# Replacing residues in a nanobody against a Haloferax DUF7344 protein

The target was a DUF7344 domain-containing protein from Haloferax: MVAAAPPRLDEAFDALGNVHRRRLLMGLRRRRRARLDAATRDAAGGGGRDRDRLKVELFHVHLPKLADAGFVEWNRRRGSVACGPRFDEIEPLLRFLDEDAGELSAGGCD

The starting nanobody, numbered sequentially rather than by an antibody scheme: QVQLQESGGGLVQPGGSLRLSCAASGTIDFSTLLGWYRQAPGKERELVASINFVGGALYAESVEGRFTISRDNVKNTLYLQMNSLKPEDTAMYYCRDFIEDSWGQGTQVTVSS

Computed backbone of the complex, before any changes:
Amino acid sequence: MVAAAPPRLDEAFDALGNVHRRRLLMGLRRRRRARLDAATRDAAGGGGRDRDRLKVELFHVHLPKLADAGFVEWNRRRGSVACGPRFDEIEPLLRFLDEDAGELSAGGCD
Amino acid sequence: QVQLQESGGGLVQPGGSLRLSCAASGTIDFSTLLGWYRQAPGKERELVASINFVGGALYAESVEGRFTISRDNVKNTLYLQMNSLKPEDTAMYYCRDFIEDSWGQGTQVTVSS
């Protein structure tokens, strides 16, 4: 039995701690690869009146962060993002969020 | 509210160059994410370039290789160097601070043969 180090779980939670990163990663779970514009559409979740702002934030902040953690492969020059070498480490959490997403927003302590 | 002021627009011949500047009024510093937009007559405003605090830049395909966005964090000033200008670059150019969601009033760039 090998115990996972706490830093790995912290990395996963840090990666998933933003709604746009979660939506982007959930989109990659299905498509495996996307161009920046398609990734921006996924991150927006069907809404988003300011797609340029979200695209700028993905390019400068979110995709570099996810790439540094190994969860995506981000090619800035070509504007493409794909599942990274560590994507399988967060995929169970993404599946949980996809199946039970309502509990994260509606749950409470009664 | 933060006001941004662009300058450096003007009339230039095709192939010419201009350097746009943007300064913030009434603020100490720009935020970490800045950019330039443009709007040609009858068209929607479009992103031209954006830059982060350390100088990483994203460019629209139509201007890549010809335009350079830069920032001076000491002077708190944003720049757009525009080279090899074409008539289709004719537009009102605006700076934007993405974090403060602030816009300038615009500076006109006209490229005419």

Every structure and outcome here came from a model's predictions, not from experiments.

## L33G and G56K

L33G and G56K in the binder were expected to lower affinity sharply compared with the starting design, our initial reference. Leu33 in CDR1 had rested against the target's His60, which Gly56 in CDR2 only grazed. The model could not place this candidate reliably. Losing the leucine side chain may have removed support for the histidine, though the long, charged lysine could also have interfered.

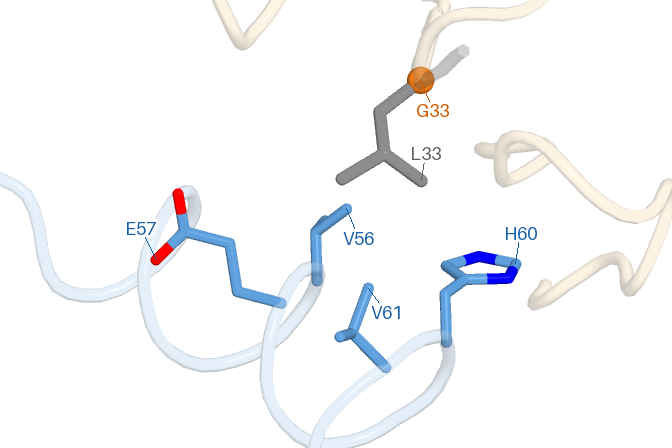
L33G laid onto the reference pose near target Val56, Glu57, His60 and Val61, with the old side chain gray, the new one orange and target residues blue. Throughout, dashed lines are the polar contacts of just the one model drawn; a bond that most other predictions lack is treated as absent in the text.

## N52D and G56N

Engineered into the reference, N52D and G56N tightened predicted binding. In CDR2, Asp52 kept the hydrogen bond and close contact that asparagine had made with the target's His60, and a carboxylate is plausibly the stronger acceptor. Asn56 reached the target's Arg76, while the binder's Leu58 gained contact with target Val56. Either replacement could have supplied the gain, and both were carried forward in the new reference.

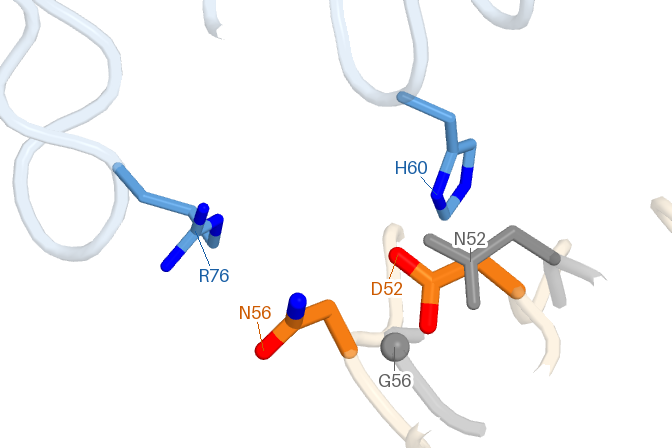
N52D and G56N with target His60 and Arg76.

## A57Q and F98Y

Per the model, binding after A57Q and F98Y moved neither up nor down appreciably. Like alanine, Gln57 in CDR2 only brushed the target's Phe59 and His60. Tyr98 in CDR3 reproduced the phenylalanine's contacts, lying against target Arg53 and Val56 with a backbone hydrogen bond to Arg53. The shared ring seemed to do the work, and the reference stayed unchanged.

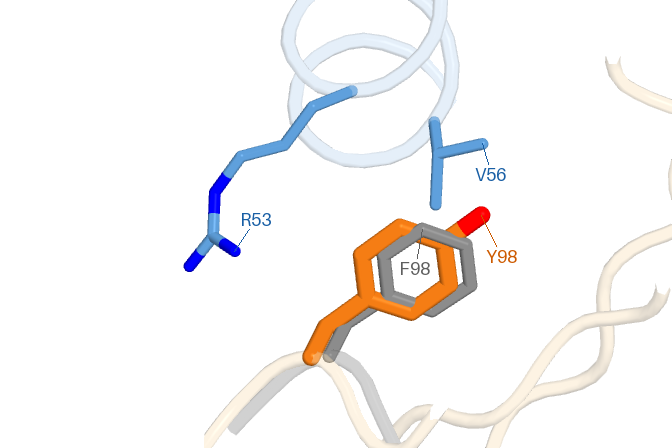
F98Y with target Arg53 and Val56.

## S50G and D101Y

S50G and D101Y appeared highly detrimental to predicted binding. In the reference, Ser50 in CDR2 touched the target's Val56 and hydrogen-bonded to His60, while Asp101 in CDR3 formed a salt bridge with target Arg53. The candidate gave up both the serine hydroxyl and the negative charge, and no dependable complex emerged.

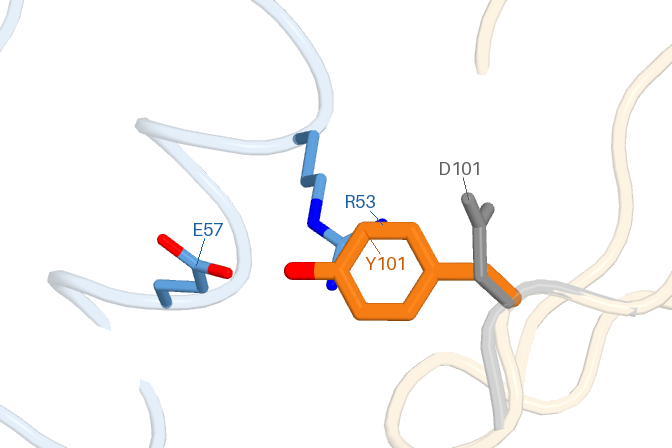
D101Y laid onto the reference pose near target Arg53 and Glu57.

## R96L and F98W

R96L and F98W were expected to lower affinity. Arg96 in CDR3 had formed a salt bridge with the target's Asp50, despite sitting near the like-charged Arg53, whereas leucine made no lasting contact. Trp98 still lay against target Arg53 and Val56 but lacked the backbone hydrogen bond, and the binder's framework Tyr37 lost touch with target Asp52. The missing polar interactions offered a likely explanation.

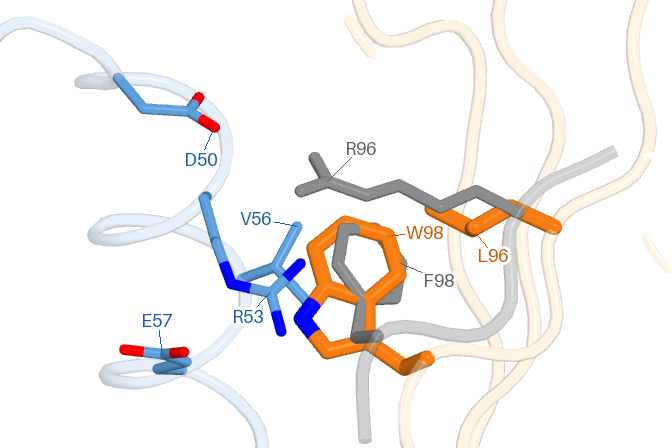
F98W and R96L with target Asp50, Arg53, Val56 and Glu57.

## D52H and D101Y

Introduced into the reference, D52H and D101Y greatly loosened modelled binding. The binder's His52 still touched the target's His60 but no longer hydrogen-bonded to it. Tyr101 contacted target Arg53 and made a hydrogen bond in place of the salt bridge. Both sites stayed occupied, which suggested that contact alone could not substitute for at least one of the carboxylates.

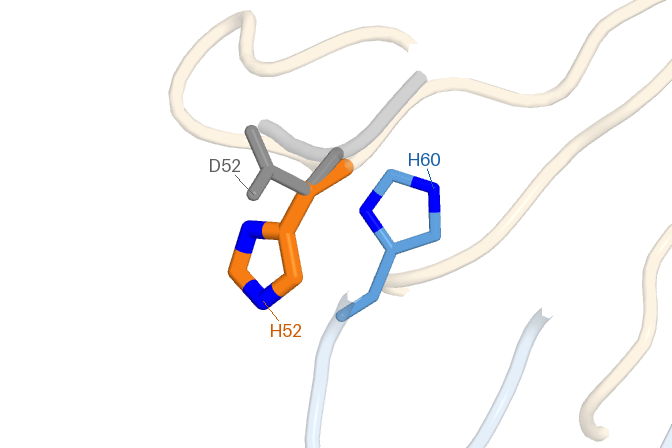
D52H beside target His60.

## L33Y and R96Q

Per the model, binding after L33Y and R96Q moved downward. The binder's Leu33 had touched target Val56 and His60, while the larger tyrosine met His60 and Val61. Neutral Gln96 gave up the salt bridge to target Asp50 and only skimmed Arg53. The binder's Tyr37 and Phe98 also lost their snug fit against target Asp52 and Arg53, respectively, so the disturbance seemed to spread.

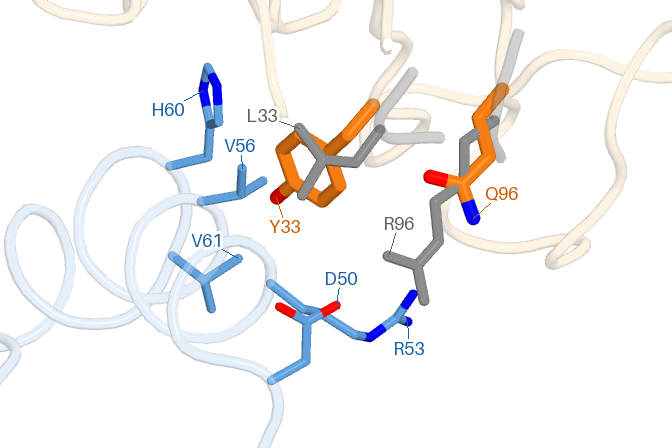
L33Y and R96Q with target Asp50, Arg53, Val56, His60 and Val61.

## N56D and L58D

N56D and L58D appeared very damaging to predicted binding. The binder's Asp56 gained a salt bridge with target Arg76. However, Leu58 in CDR2 had covered target Lys55, Val56 and Phe59, and aspartate reached only Phe59. The framework's Leu47 also lost its contact with target Val56 and its backbone hydrogen bond to target Asp52. Putting a charge on this largely nonpolar patch probably cost more than the bridge returned.

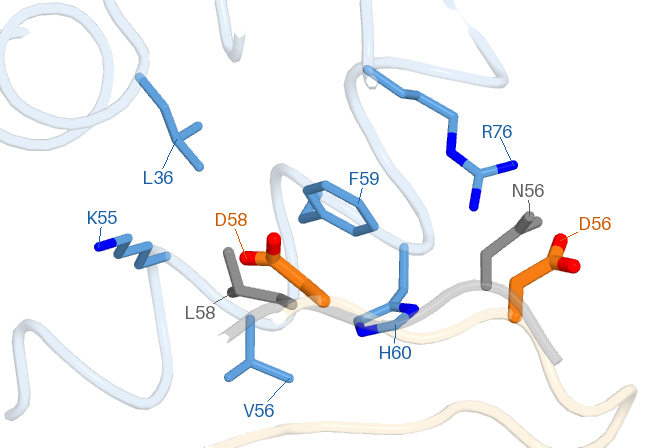
L58D and N56D with target Leu36, Lys55, Val56, Phe59, His60 and Arg76.

## N56Y and L58V

N56Y and L58V in the binder were expected to reduce affinity steeply. The model found no trustworthy arrangement, so the new contacts were unknown. Valine is shorter than leucine and may have failed to span the target's Lys55, Val56 and Phe59, although a bulky tyrosine near target Arg76 could also have contributed.

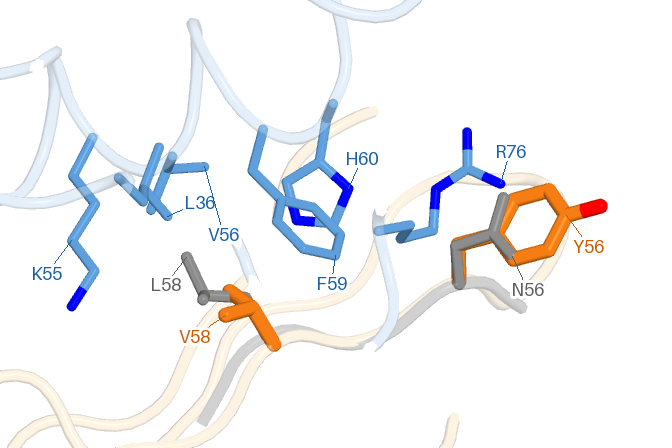
L58V and N56Y with target Leu36, Lys55, Val56, Phe59, His60 and Arg76.

## L33I and I99N

Built into the reference, L33I and I99N tightened predicted binding. The binder's Ile33 kept contact with target His60 but lost leucine's contact with Val56. Position 99 in CDR3 made no persistent contact as either isoleucine or asparagine. The contacts did not explain the gain, and neither replacement could be credited alone. Both were carried forward, making this candidate the reference.

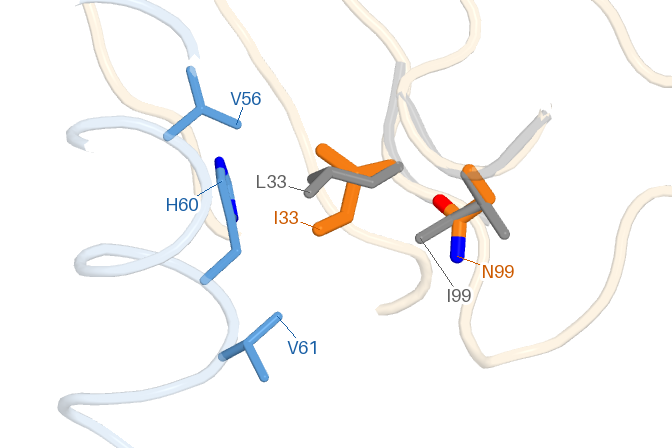
L33I and I99N, with target Val56, His60 and Val61.

## S31G and E100L

Per the model, binding after S31G and E100L stayed about level. Neither position 31 in CDR1 nor position 100 in CDR3 held any stable contact with the target, before or after. That probably explained why even exchanging a charge for a hydrophobic side chain mattered so little. The reference was retained.

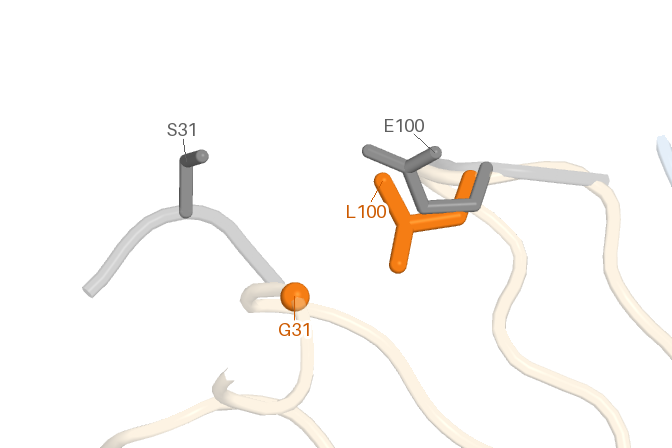
S31G and E100L, with the old binder laid onto the new pose and no target residue close enough to draw.

## F30S and A57T

F30S and A57T appeared inconsequential for predicted binding and were not kept. Position 30 in CDR1 did not engage the target with either side chain. The binder's Thr57 grazed target Phe59, where alanine had grazed both Phe59 and His60. As with the earlier glutamine, position 57 seemed too peripheral for the change to count.

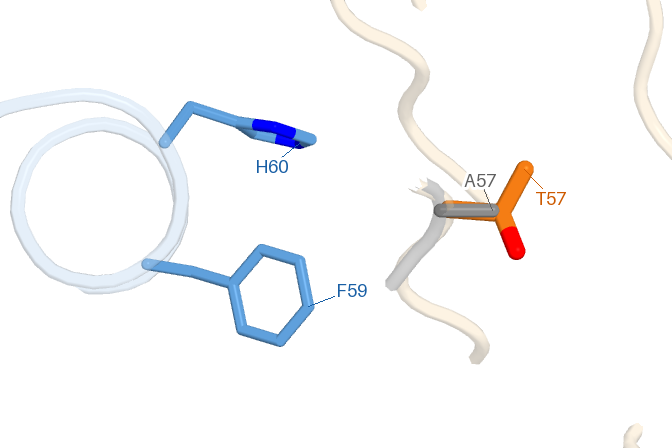
A57T near target Phe59 and His60.

## L58I and F98W

L58I and F98W were expected to lower affinity substantially. The binder's Ile58 retained target Lys55 and Phe59 but missed Val56. Trp98 lay against target Glu57, abandoning Arg53 and Val56. The hydrogen bond from the binder's Asp52 to target His60 vanished too, as did Arg96's salt bridge to target Asp50. Both replacements were hydrophobic, so shape was the likelier problem.

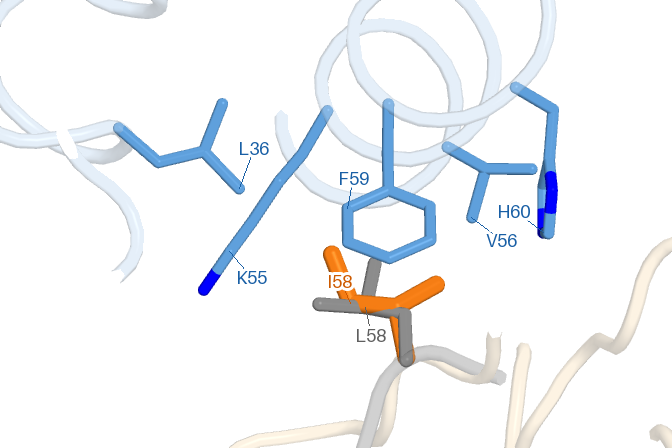
L58I with target Leu36, Lys55, Val56, Phe59 and His60.

## N56E and L58Y

Engineered into the reference, N56E and L58Y loosened computed binding. The binder's Glu56 formed a salt bridge with target Arg76, and Tyr58 touched target Leu36, Lys55 and Phe59 while hydrogen-bonding to Lys55. Yet position 58 again lost target Val56, and the binder's Leu47 lost its backbone hydrogen bond to target Asp52. The additions apparently did not compensate for the altered fit.

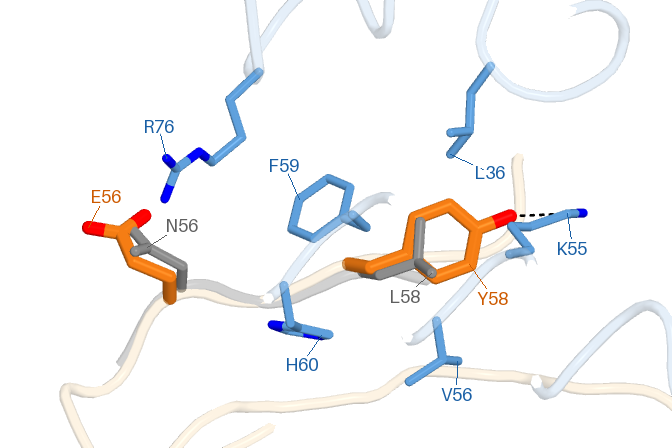
L58Y and N56E with target Leu36, Lys55, Val56, Phe59, His60 and Arg76.

## L58V and F98L

Per the model, binding after L58V and F98L fell a long way, and the candidate could not be positioned with any certainty. The binder's Leu58 and Phe98 had both pressed against target Val56. Shrinking them together, and losing the aromatic face beside target Arg53, plausibly left too little nonpolar contact.

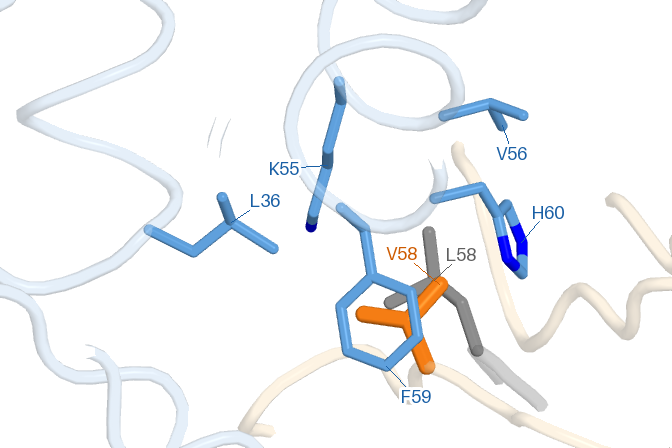
L58V with target Leu36, Lys55, Val56, Phe59 and His60.

## S50H and F98K

S50H and F98K appeared severely detrimental to predicted binding, leaving no credible complex to inspect. Histidine may have crowded the space that the binder's small Ser50 occupied beside target Val56 and His60. Lys98, meanwhile, would have put a positive charge where a ring had rested against the target's positive Arg53.

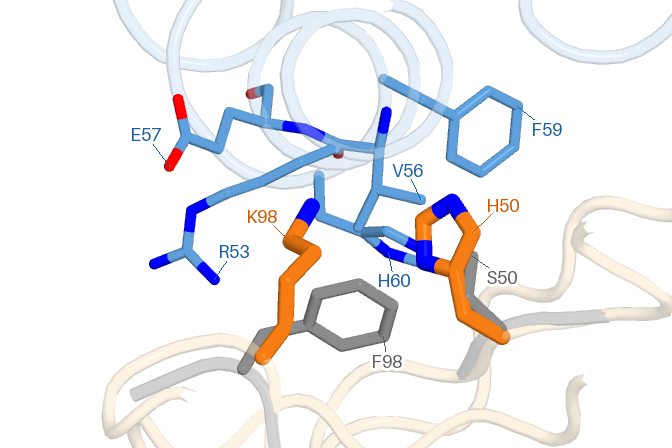
F98K and S50H laid onto the reference pose near target Arg53, Val56, Glu57, Phe59 and His60.

## A57Y and R96Y

A57Y and R96Y in the binder were expected to weaken affinity. Tyr57 remained at the fringe of target Phe59 and His60. Tyr96 hydrogen-bonded to target Arg53 but could not replace the salt bridge to Asp50, and the binder's Asp101 lost its own bridge to Arg53. Since position 57 had tolerated other replacements, the loss of Arg96 was the likelier cause.

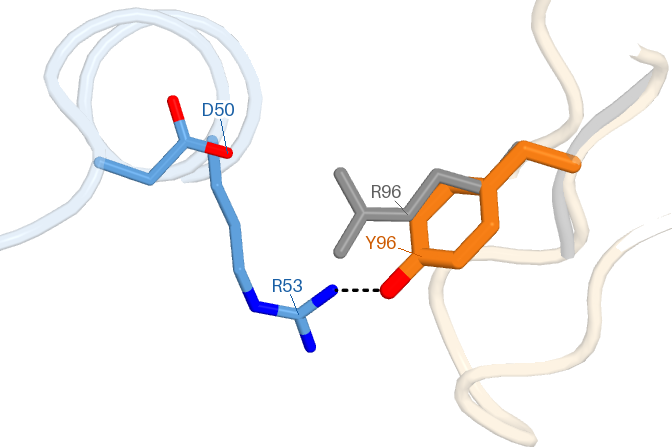
R96Y with target Asp50 and Arg53.

## S50G and A57N

Placed in the reference, S50G and A57N loosened predicted binding drastically, and the model settled on no reliable placement. The binder's Ala57 had made only glancing contacts, so suspicion fell mainly on Gly50, which lacked the side chain that had touched target Val56 and hydrogen-bonded to His60. This echoed the earlier S50G candidate without isolating the replacement.

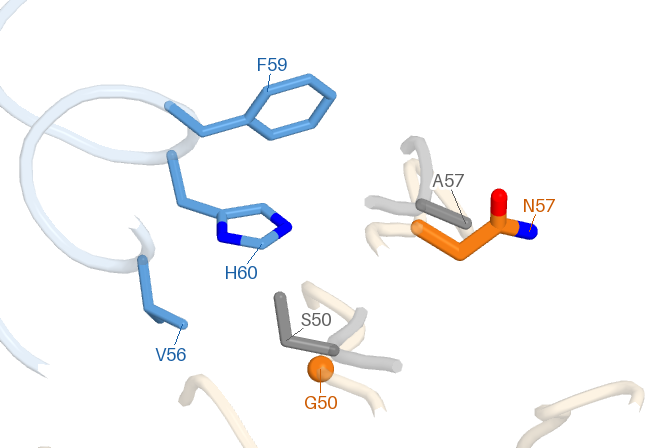
S50G and A57N laid onto the reference pose near target Val56, Phe59 and His60.

## S50T and L58I

Per the model, binding after S50T and L58I moved sharply downward. The binder's Thr50 preserved serine's contacts with target Val56 and His60, but Ile58 reached only target Phe59. The binder's Leu47 also lost its hold on target Asp52 and Val56. Branching closer to the backbone, in either replacement, may have kept this face from seating properly.

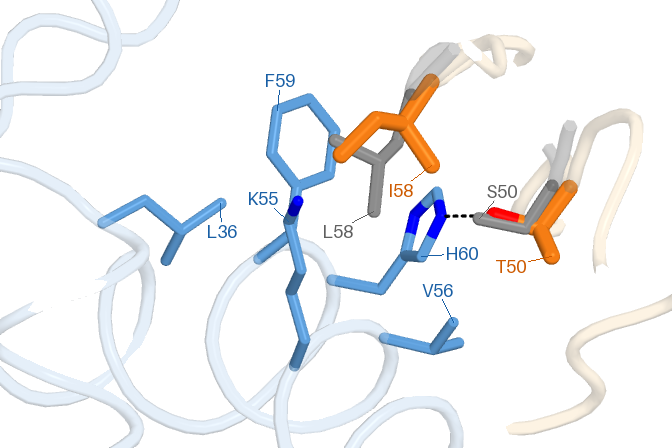
L58I and S50T with target Leu36, Lys55, Val56, Phe59 and His60.

## The final design

The best design overall carried L33I, N52D, G56N and I99N. It was predicted to bind far better than the start, with a confidently modelled interface.

Its sequence: QVQLQESGGGLVQPGGSLRLSCAASGTIDFSTILGWYRQAPGKERELVASIDFVGNALYAESVEGRFTISRDNVKNTLYLQMNSLKPEDTAMYYCRDFNEDSWGQGTQVTVSS

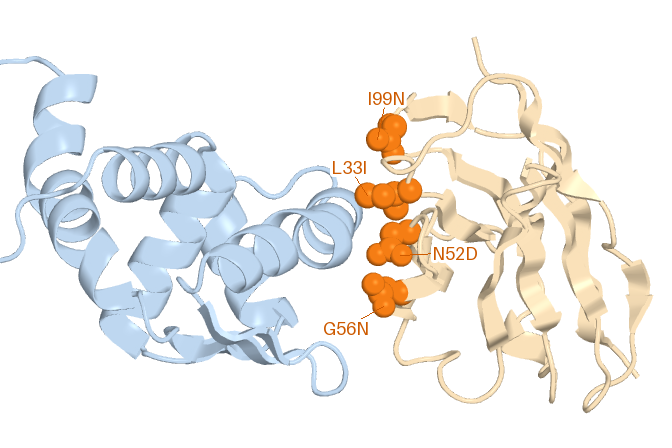
The whole final complex, with the target pale blue, the binder pale orange and side chains that differ from the start as orange spheres.

## What the predictions favored for this target

Because replacements came in pairs, these preferences remain inferences. The predictions favored a close nonpolar fit around the target's helical Val56, supplied by the binder's Leu47, Leu58 and Phe98. Every candidate that replaced Leu58 fared worse, even with isoleucine or valine. Position 98 suited a single aromatic ring, phenylalanine or tyrosine, against target Arg53.

Around the target's His60, the favored binder residues were a small hydroxyl-bearing Ser50, a hydrogen-bond acceptor in Asp52 and an aliphatic Ile33. In CDR3, the predictions favored complementary charges, with Arg96 facing target Asp50 and Asp101 facing target Arg53. At the edges, the binder's Asn56 met target Arg76, while its framework Tyr37 and Leu47 met target Asp52.

Binder positions 30, 31, 57 and 100 tolerated some change. The predictions argued against replacing the binder's Ser50, removing its charges at 52, 96 or 101, or putting tryptophan, leucine or lysine at 98. They also discouraged giving up Leu58 for extra polar contacts, since a new salt bridge to target Arg76 did not make up for that change.